Designing a minibinder against a Lokiarchaeota OB domain protein

An exposed strand edge needs backbone hydrogen bonds, while a hydrophobic helix face bordered by arginines needs nonpolar cover that leaves room for charge. This site, on the transport-associated OB type 1 domain-containing protein of a Candidatus Lokiarchaeota archaeon, posed both problems together.

Target sequence: MTDIDINYKIWLEKDGENILGKGGAELLQLIDETNDLGKASQKMNCSYKYAWNILRKIKKRYENPVITRRGGKDGGGQTKLSPFGRRLLRIYNRFQDFIQNFLKDPEMWESYGLKVGEKNVLIGTINKIEKDDQVCKLKIDISRDQLLKSIITTESVNDLKLKENKNVLIIIKATEIQLKKISS

Starting binder, 63 residues: MLDIRLTIYEDDGRLYFIFIAKEEGSDDPNVVPLVGDDDDDDDDDFDFDAVAIALAEALARRR

Predicted starting complex, target first:
Amino acid sequence: MTDIDINYKIWLEKDGENILGKGGAELLQLIDETNDLGKASQKMNCSYKYAWNILRKIKKRYENPVITRRGGKDGGGQTKLSPFGRRLLRIYNRFQDFIQNFLKDPEMWESYGLKVGEKNVLIGTINKIEKDDQVCKLKIDISRDQLLKSIITTESVNDLKLKENKNVLIIIKATEIQLKKISS
Amino acid sequence: MLDIRLTIYEDDGRLYFIFIAKEEGSDDPNVVPLVGDDDDDDDDDFDFDAVAIALAEALARRR
């Protein structure tokens, strides 16, 4: 039986700054449903000023998440999600939904835990670090004496006609390589 | 408490994401770089298997 006491916080960041957390995502969702910032803030039980400041921070740090129109003679301005705001909300919701469902289903995350138990650990020497504004590219020398484990279906072995002593290509995305320090 | 952070980078019109899952009090976070697909009609071709693995690793450390 799973004995889980998990609380989590999810937020999107840009350049080290929080741009969208749970409250901001709720606000964007309510704006999308109502097309009215005032109604959205009322549904969140927050002030209009508080809601406006959430939107202003996103705009300041990245891009304007809404399009605003003044009301006509019939009154009532309109606040709608911009294409950027809709994309931001969609990304947040996709991760939130996946994480929530994953954590609620102990069999799912235990199944992935068993899959993760087979890891390759390689020792390498960093040859070069090429720094960019947000990311670094590392070139790492790995000795030819190290072995990798691969777990694939018997069908895949047959389909690829794999045999002992055959040469294969080992393809690993550069973004999927985790690096950890070696404990001294 | 499990802290989950998703950092968004934009470079040359392409979105890059870094998913970080860390148990509160730990100094050993699980960091998973993710690449969004900028050529699709939507933004939802993220590698959620990688996210699941990072979450499972973070949870396994509690044992």

All structures, and all judgments of whether binding rose, fell or held, came from computation rather than experiment. Initially, the binder's first strand paired with target residues Asn7 to Glu13, while its helix lay against target Phe95, Phe98 and Phe102. Each mutant was made from, and compared with, the best design so far, the incumbent.

1. Thr7 to Pro changed a first-strand residue that only grazed target Glu13. The mutant was predicted to bind more tightly and became the incumbent. Proline packed against Glu13, and binder Asp42 reached target Arg90. The ring may have steadied the strand beside its pairing residues.

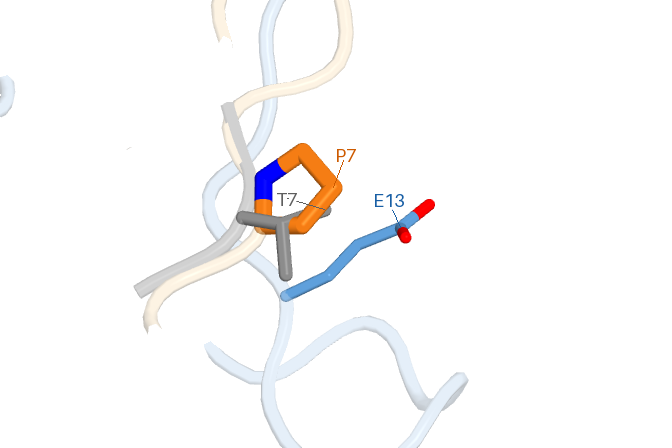
Thr7 to Pro beside target Glu13, with the old side chain gray, the new one orange and target residues blue. Dashes in these pictures mark polar contacts in a single prediction; the discussion ignores those that don't recur across predictions.

2. Leu34 to Ile, in the third strand, came with Phe48 to Leu, in the helix. Both original residues touched target Phe95, and Phe48 also met Arg94 and Phe98. Computed binding stayed about level, and the incumbent remained. Ile34 kept Phe95 and Leu48 kept only Phe98, suggesting that some of this packing was dispensable.

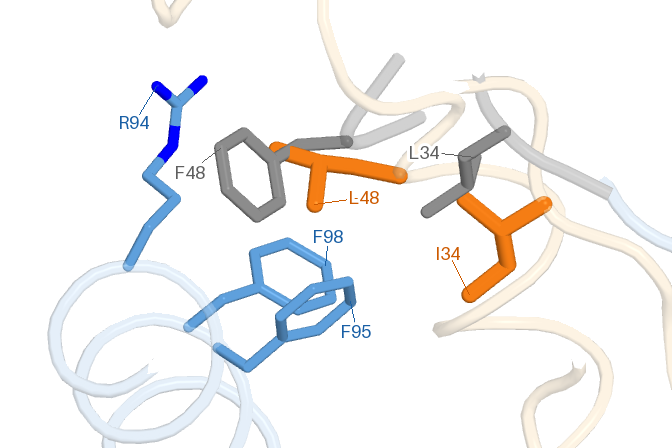
Phe48 to Leu and Leu34 to Ile, with target Arg94, Phe95 and Phe98.

3. Leu6 to Met was paired with Ala56 to Met. Leu6 had hydrogen-bonded to the target strand and touched Leu12 and Phe95; helical Ala56 rested on target Tyr112. Predicted binding barely moved, so neither was kept. Met6 added target Ile10 and Met56 reached Phe102 and Trp109, but lost hydrogen bonds to target Arg94 and Tyr112 perhaps offset this.

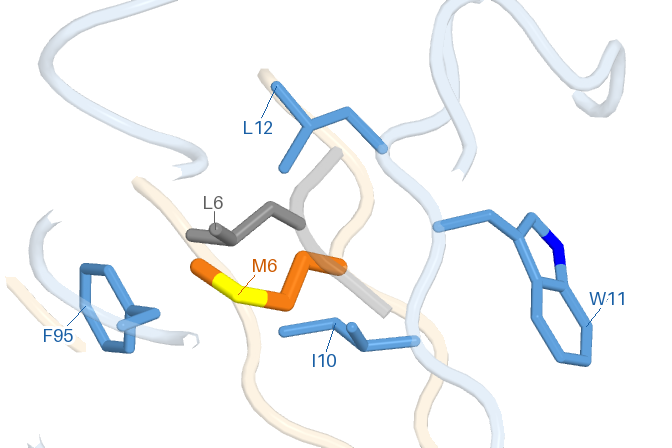
Leu6 to Met, with target Ile10, Trp11, Leu12 and Phe95.

4. Arg5 to Glu and Glu57 to Lys reversed charges in the strand and helix. Arg5 had lain on target Trp11 and formed a salt bridge with Glu13; Glu57 had touched target Val116 and paired with Lys119. Computed binding fell sharply, and the mutant was dropped. It could not be placed reliably on the target. Repulsion between like charges was plausible, though neither replacement was tested alone.

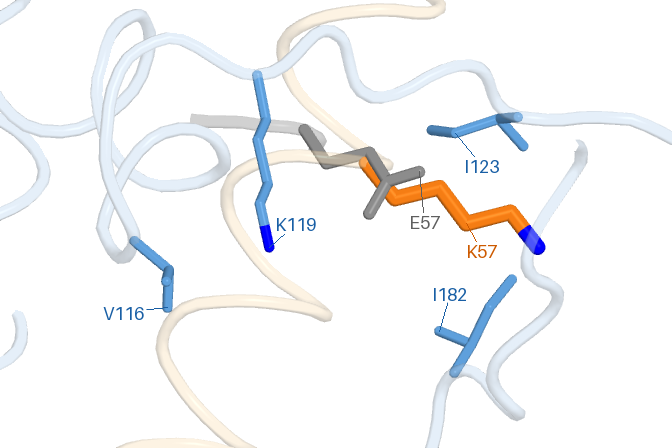
Glu57 to Lys, with target Val116, Lys119, Ile123 and Ile182.

5. Met1 to Ile accompanied Phe48 to Met. The terminal methionine had touched target Asn7, Tyr8 and Lys9, while Phe48 covered Arg94, Phe95 and Phe98. This mutant was predicted to bind more weakly and was discarded. Met48 retained its partners, but Ile1 held only Asn7, and binder Arg5 left target Trp11. Looser packing along the strand may have contributed.

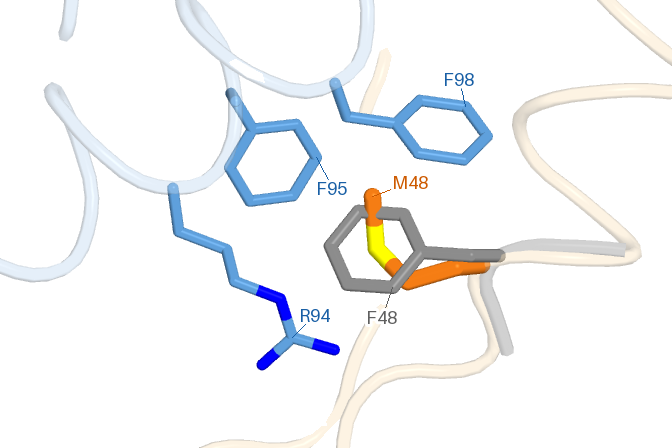
Phe48 to Met, with target Arg94, Phe95 and Phe98.

6. Asn30 to Val and Val31 to Thr altered third-strand residues with no lasting target contact. Computed binding went up, making this the incumbent. Neither new residue engaged the target, and binder Glu57 even lost its salt bridge to target Lys119, so contacts did not explain the gain. Valine and threonine both suit strands, so the pair might have supported the fold.

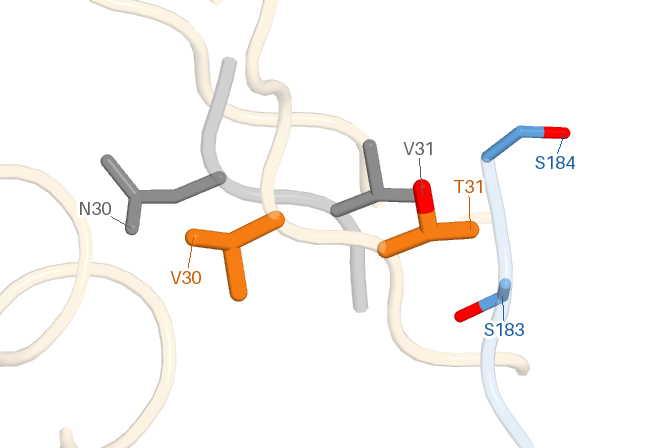
Val31 to Thr and Asn30 to Val, with target Ser183 and Ser184.

7. Ile4 to Val and Glu10 to Tyr both lay in the first strand. Ile4 had packed against target Tyr8, Ile10 and Ile99, and Glu10 had hydrogen-bonded to target Tyr62. The prediction was for much weaker binding, and the incumbent stood. Val4 kept its backbone pairing but lost Tyr8; Tyr10 packed on Tyr62 and hydrogen-bonded to Glu63 instead. An underfilled pocket or the altered polar contact could have been responsible.

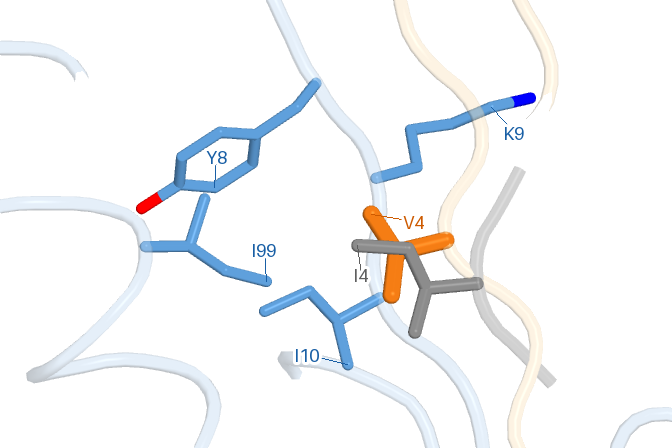
Ile4 to Val, with target Tyr8, Lys9, Ile10 and Ile99.

8. Ala56 to Gly removed the methyl group resting on target Tyr112. Computed binding was essentially unchanged, and alanine stayed. Glycine only brushed target Phe102 and Gly113, so the methyl apparently contributed little.

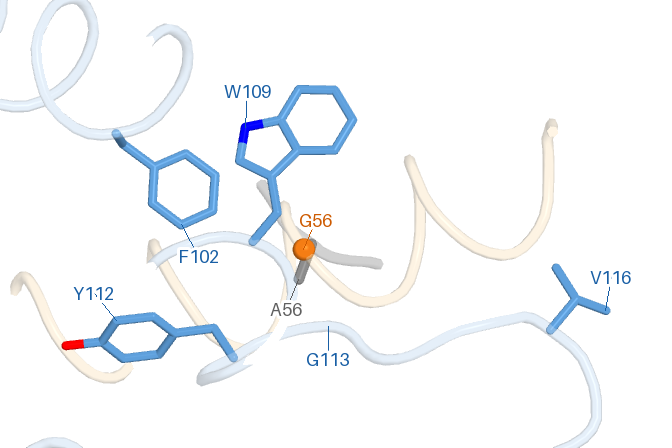
Ala56 to Gly, with target Phe102, Trp109, Tyr112, Gly113 and Val116.

9. Asp43 to His changed a loop residue that formed a salt bridge with target Arg90 and contacted Arg94. The mutant was predicted to bind about as well and was not adopted. Histidine lost the bridge but packed against and hydrogen-bonded to Arg94. Neighbouring binder aspartates may have made that charge redundant.

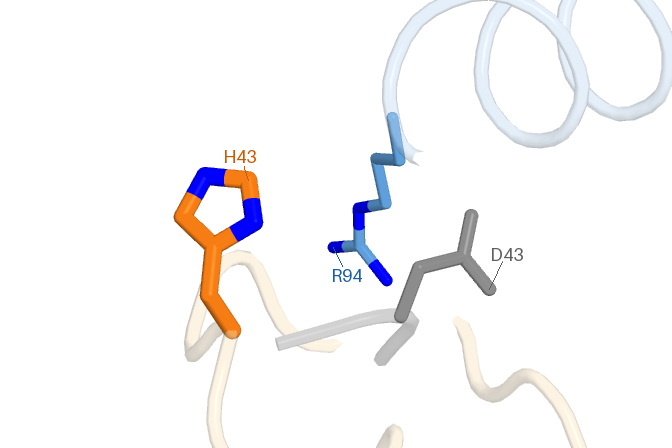
Asp43 to His beside target Arg94, with the old binder overlaid on the new pose.

10. Phe46 to Ile replaced a ring that touched target Phe95 from the loop before the helix. Computed binding rose, and this mutant became the incumbent. Isoleucine contacted both Arg94 and Phe95, and the binder shifted: its Pro33 met target Glu155, and its Glu57 reached target Ile152 and Thr153. The smaller side chain probably allowed this new seating.

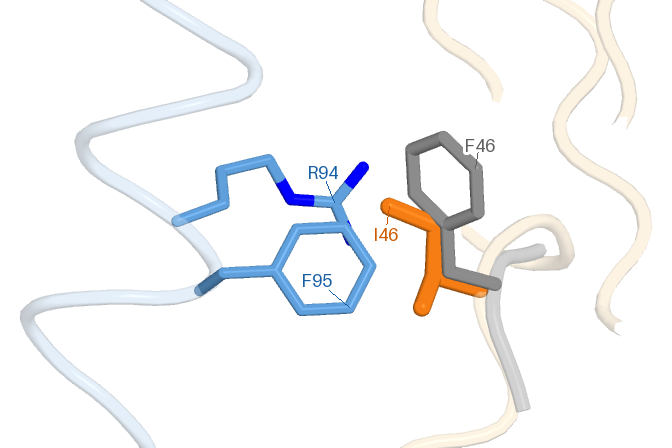
Phe46 to Ile, with target Arg94 and Phe95.

11. Glu57 to Ile removed a side chain that now touched target Ile152 and hydrogen-bonded to Thr153 and Ser156. Predicted binding held roughly steady, leaving the incumbent in place. Isoleucine found no stable partner, while binder Asp37 paired with target Arg90. The glutamate's hydrogen bonds perhaps earned little over bonding to water.

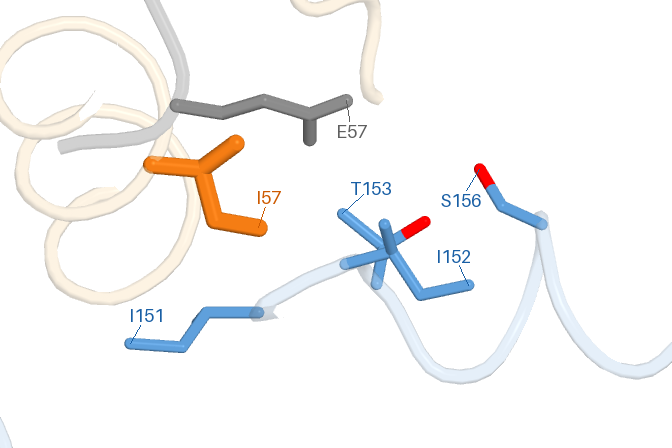
Glu57 to Ile, with target Ile151, Ile152, Thr153 and Ser156.

12. Val51 to Ile enlarged a helix residue lying against target Phe98. Computed binding went down, so valine remained. Isoleucine added Phe95, but binder Leu55 lost target Ile99, and contacts with target Ile152 and Glu155 disappeared. The extra bulk may have nudged the helix out of position.

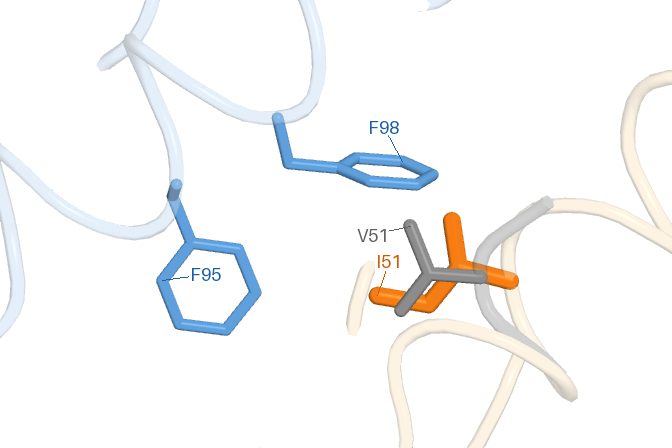
Val51 to Ile beside target Phe95 and Phe98, with the old binder overlaid on the new pose.

13. Phe48 to Met returned, now with Glu57 to Arg. Phe48 had covered target Arg94, Phe95 and Phe98, and Glu57 had engaged Ile152, Thr153 and Ser156. Weaker binding was predicted, and both were set aside. Met48 again kept its partners, whereas Arg57 had no steady ones. Methionine's flexibility or the added positive charge might have been costly.

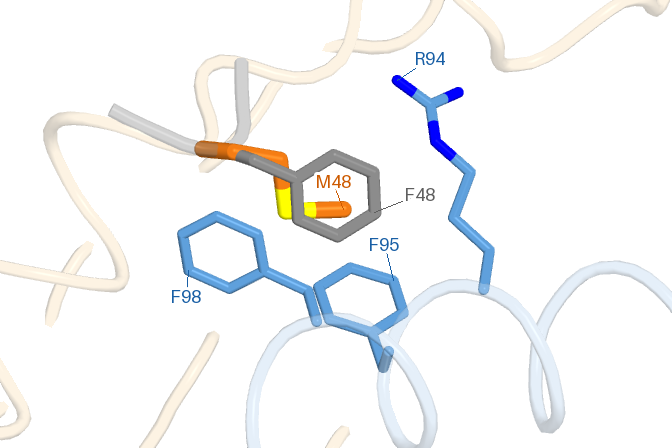
Phe48 to Met, with target Arg94, Phe95 and Phe98.

14. Glu57 to Met exchanged the partner of target Ile152, Thr153 and Ser156 for an uncharged chain. Computed binding was comparable, and glutamate stayed. Methionine made no persistent contact, again suggesting that those interactions were optional.

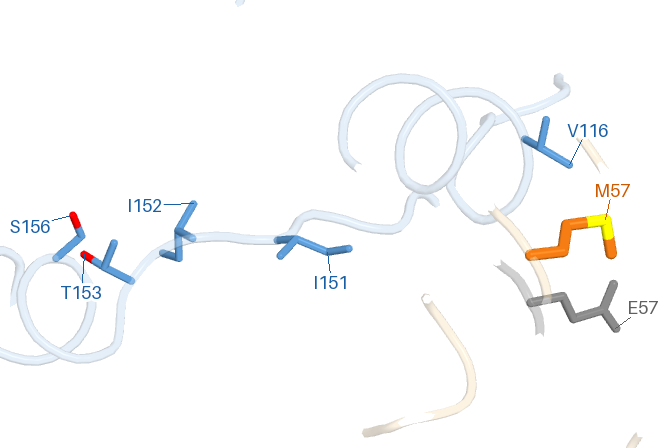
Glu57 to Met, with target Val116, Ile151, Ile152, Thr153 and Ser156.

15. Leu55 to Phe put a ring where the helix met target Ile99 and Phe102. The mutant was predicted to bind far more weakly and was rejected. Phenylalanine touched the same residues, but binder Asp49 lost target Tyr112 and binder Pro33 lost target Glu155. The ring was probably too bulky for the helix to settle.

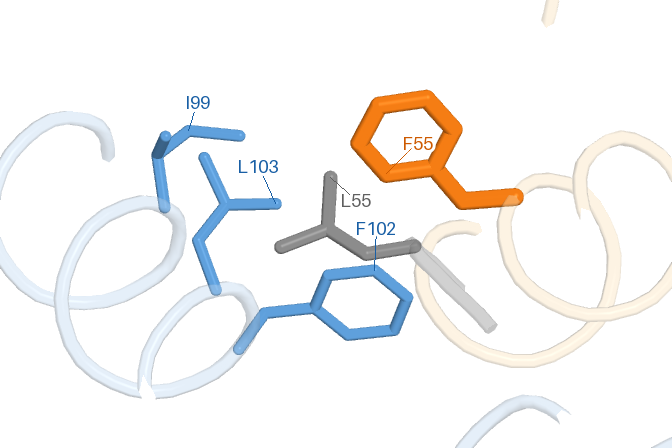
Leu55 to Phe, with target Ile99, Phe102 and Leu103.

16. Asp41 to Pro, at a loop position skimming target Arg90, joined Glu57 to Ile, at the contact with Ile152, Thr153 and Ser156. Computed binding showed little change, and the incumbent was retained. Pro41 had no steady partner, while Ile57 this time packed against target Ile151, Ile152 and Thr153, apparently an even trade.

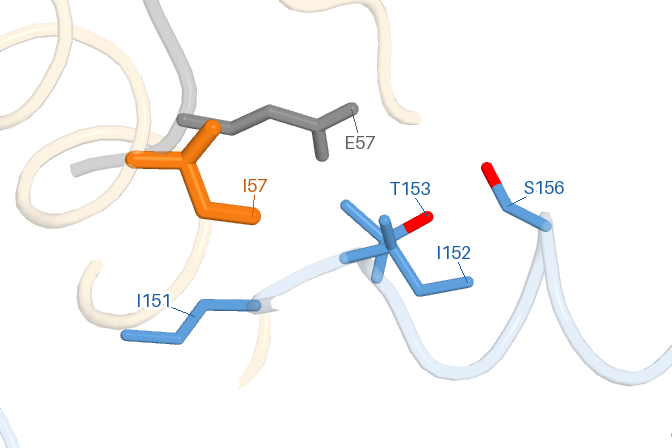
Glu57 to Ile, with target Ile151, Ile152, Thr153 and Ser156.

The best design was mutant 10, carrying Thr7 to Pro, Asn30 to Val, Val31 to Thr and Phe46 to Ile. It was predicted to bind much more tightly than the start, with a confidently modelled interface.

Final binder: MLDIRLPIYEDDGRLYFIFIAKEEGSDDPVTVPLVGDDDDDDDDDIDFDAVAIALAEALARRR

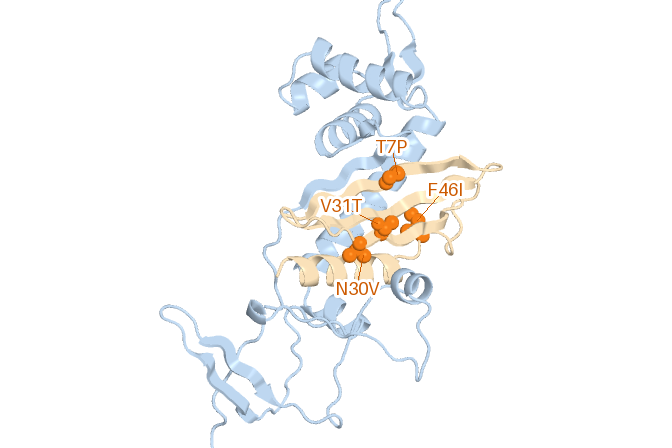
The final complex, with the target pale blue, the binder pale orange and side chains that differ from the start as orange spheres.

The predictions favored a binder strand paired with target Asn7 to Glu13 through binder positions 2, 4, 6 and 8, with proline at 7. They supported keeping binder Ile4 against target Tyr8, Ile10 and Ile99, Arg5 opposite target Glu13, and Glu10 by target Tyr62, although these were changed only in pairs. Away from the interface, Val30 with Thr31 was preferred.

Against the target's aromatic helix face, the predictions favored closely sized hydrophobic side chains: binder Ile46 at Arg94 and Phe95, Val51 at Phe98, and Leu55 at Ile99 and Phe102. Binder positions 43, 56 and 57 were more forgiving. The main thing to avoid was extra bulk at 51 and especially 55. Methionine at 48, a positive charge at 57 and a negative charge at 5 also warranted caution, having appeared only in double mutants predicted to bind more weakly.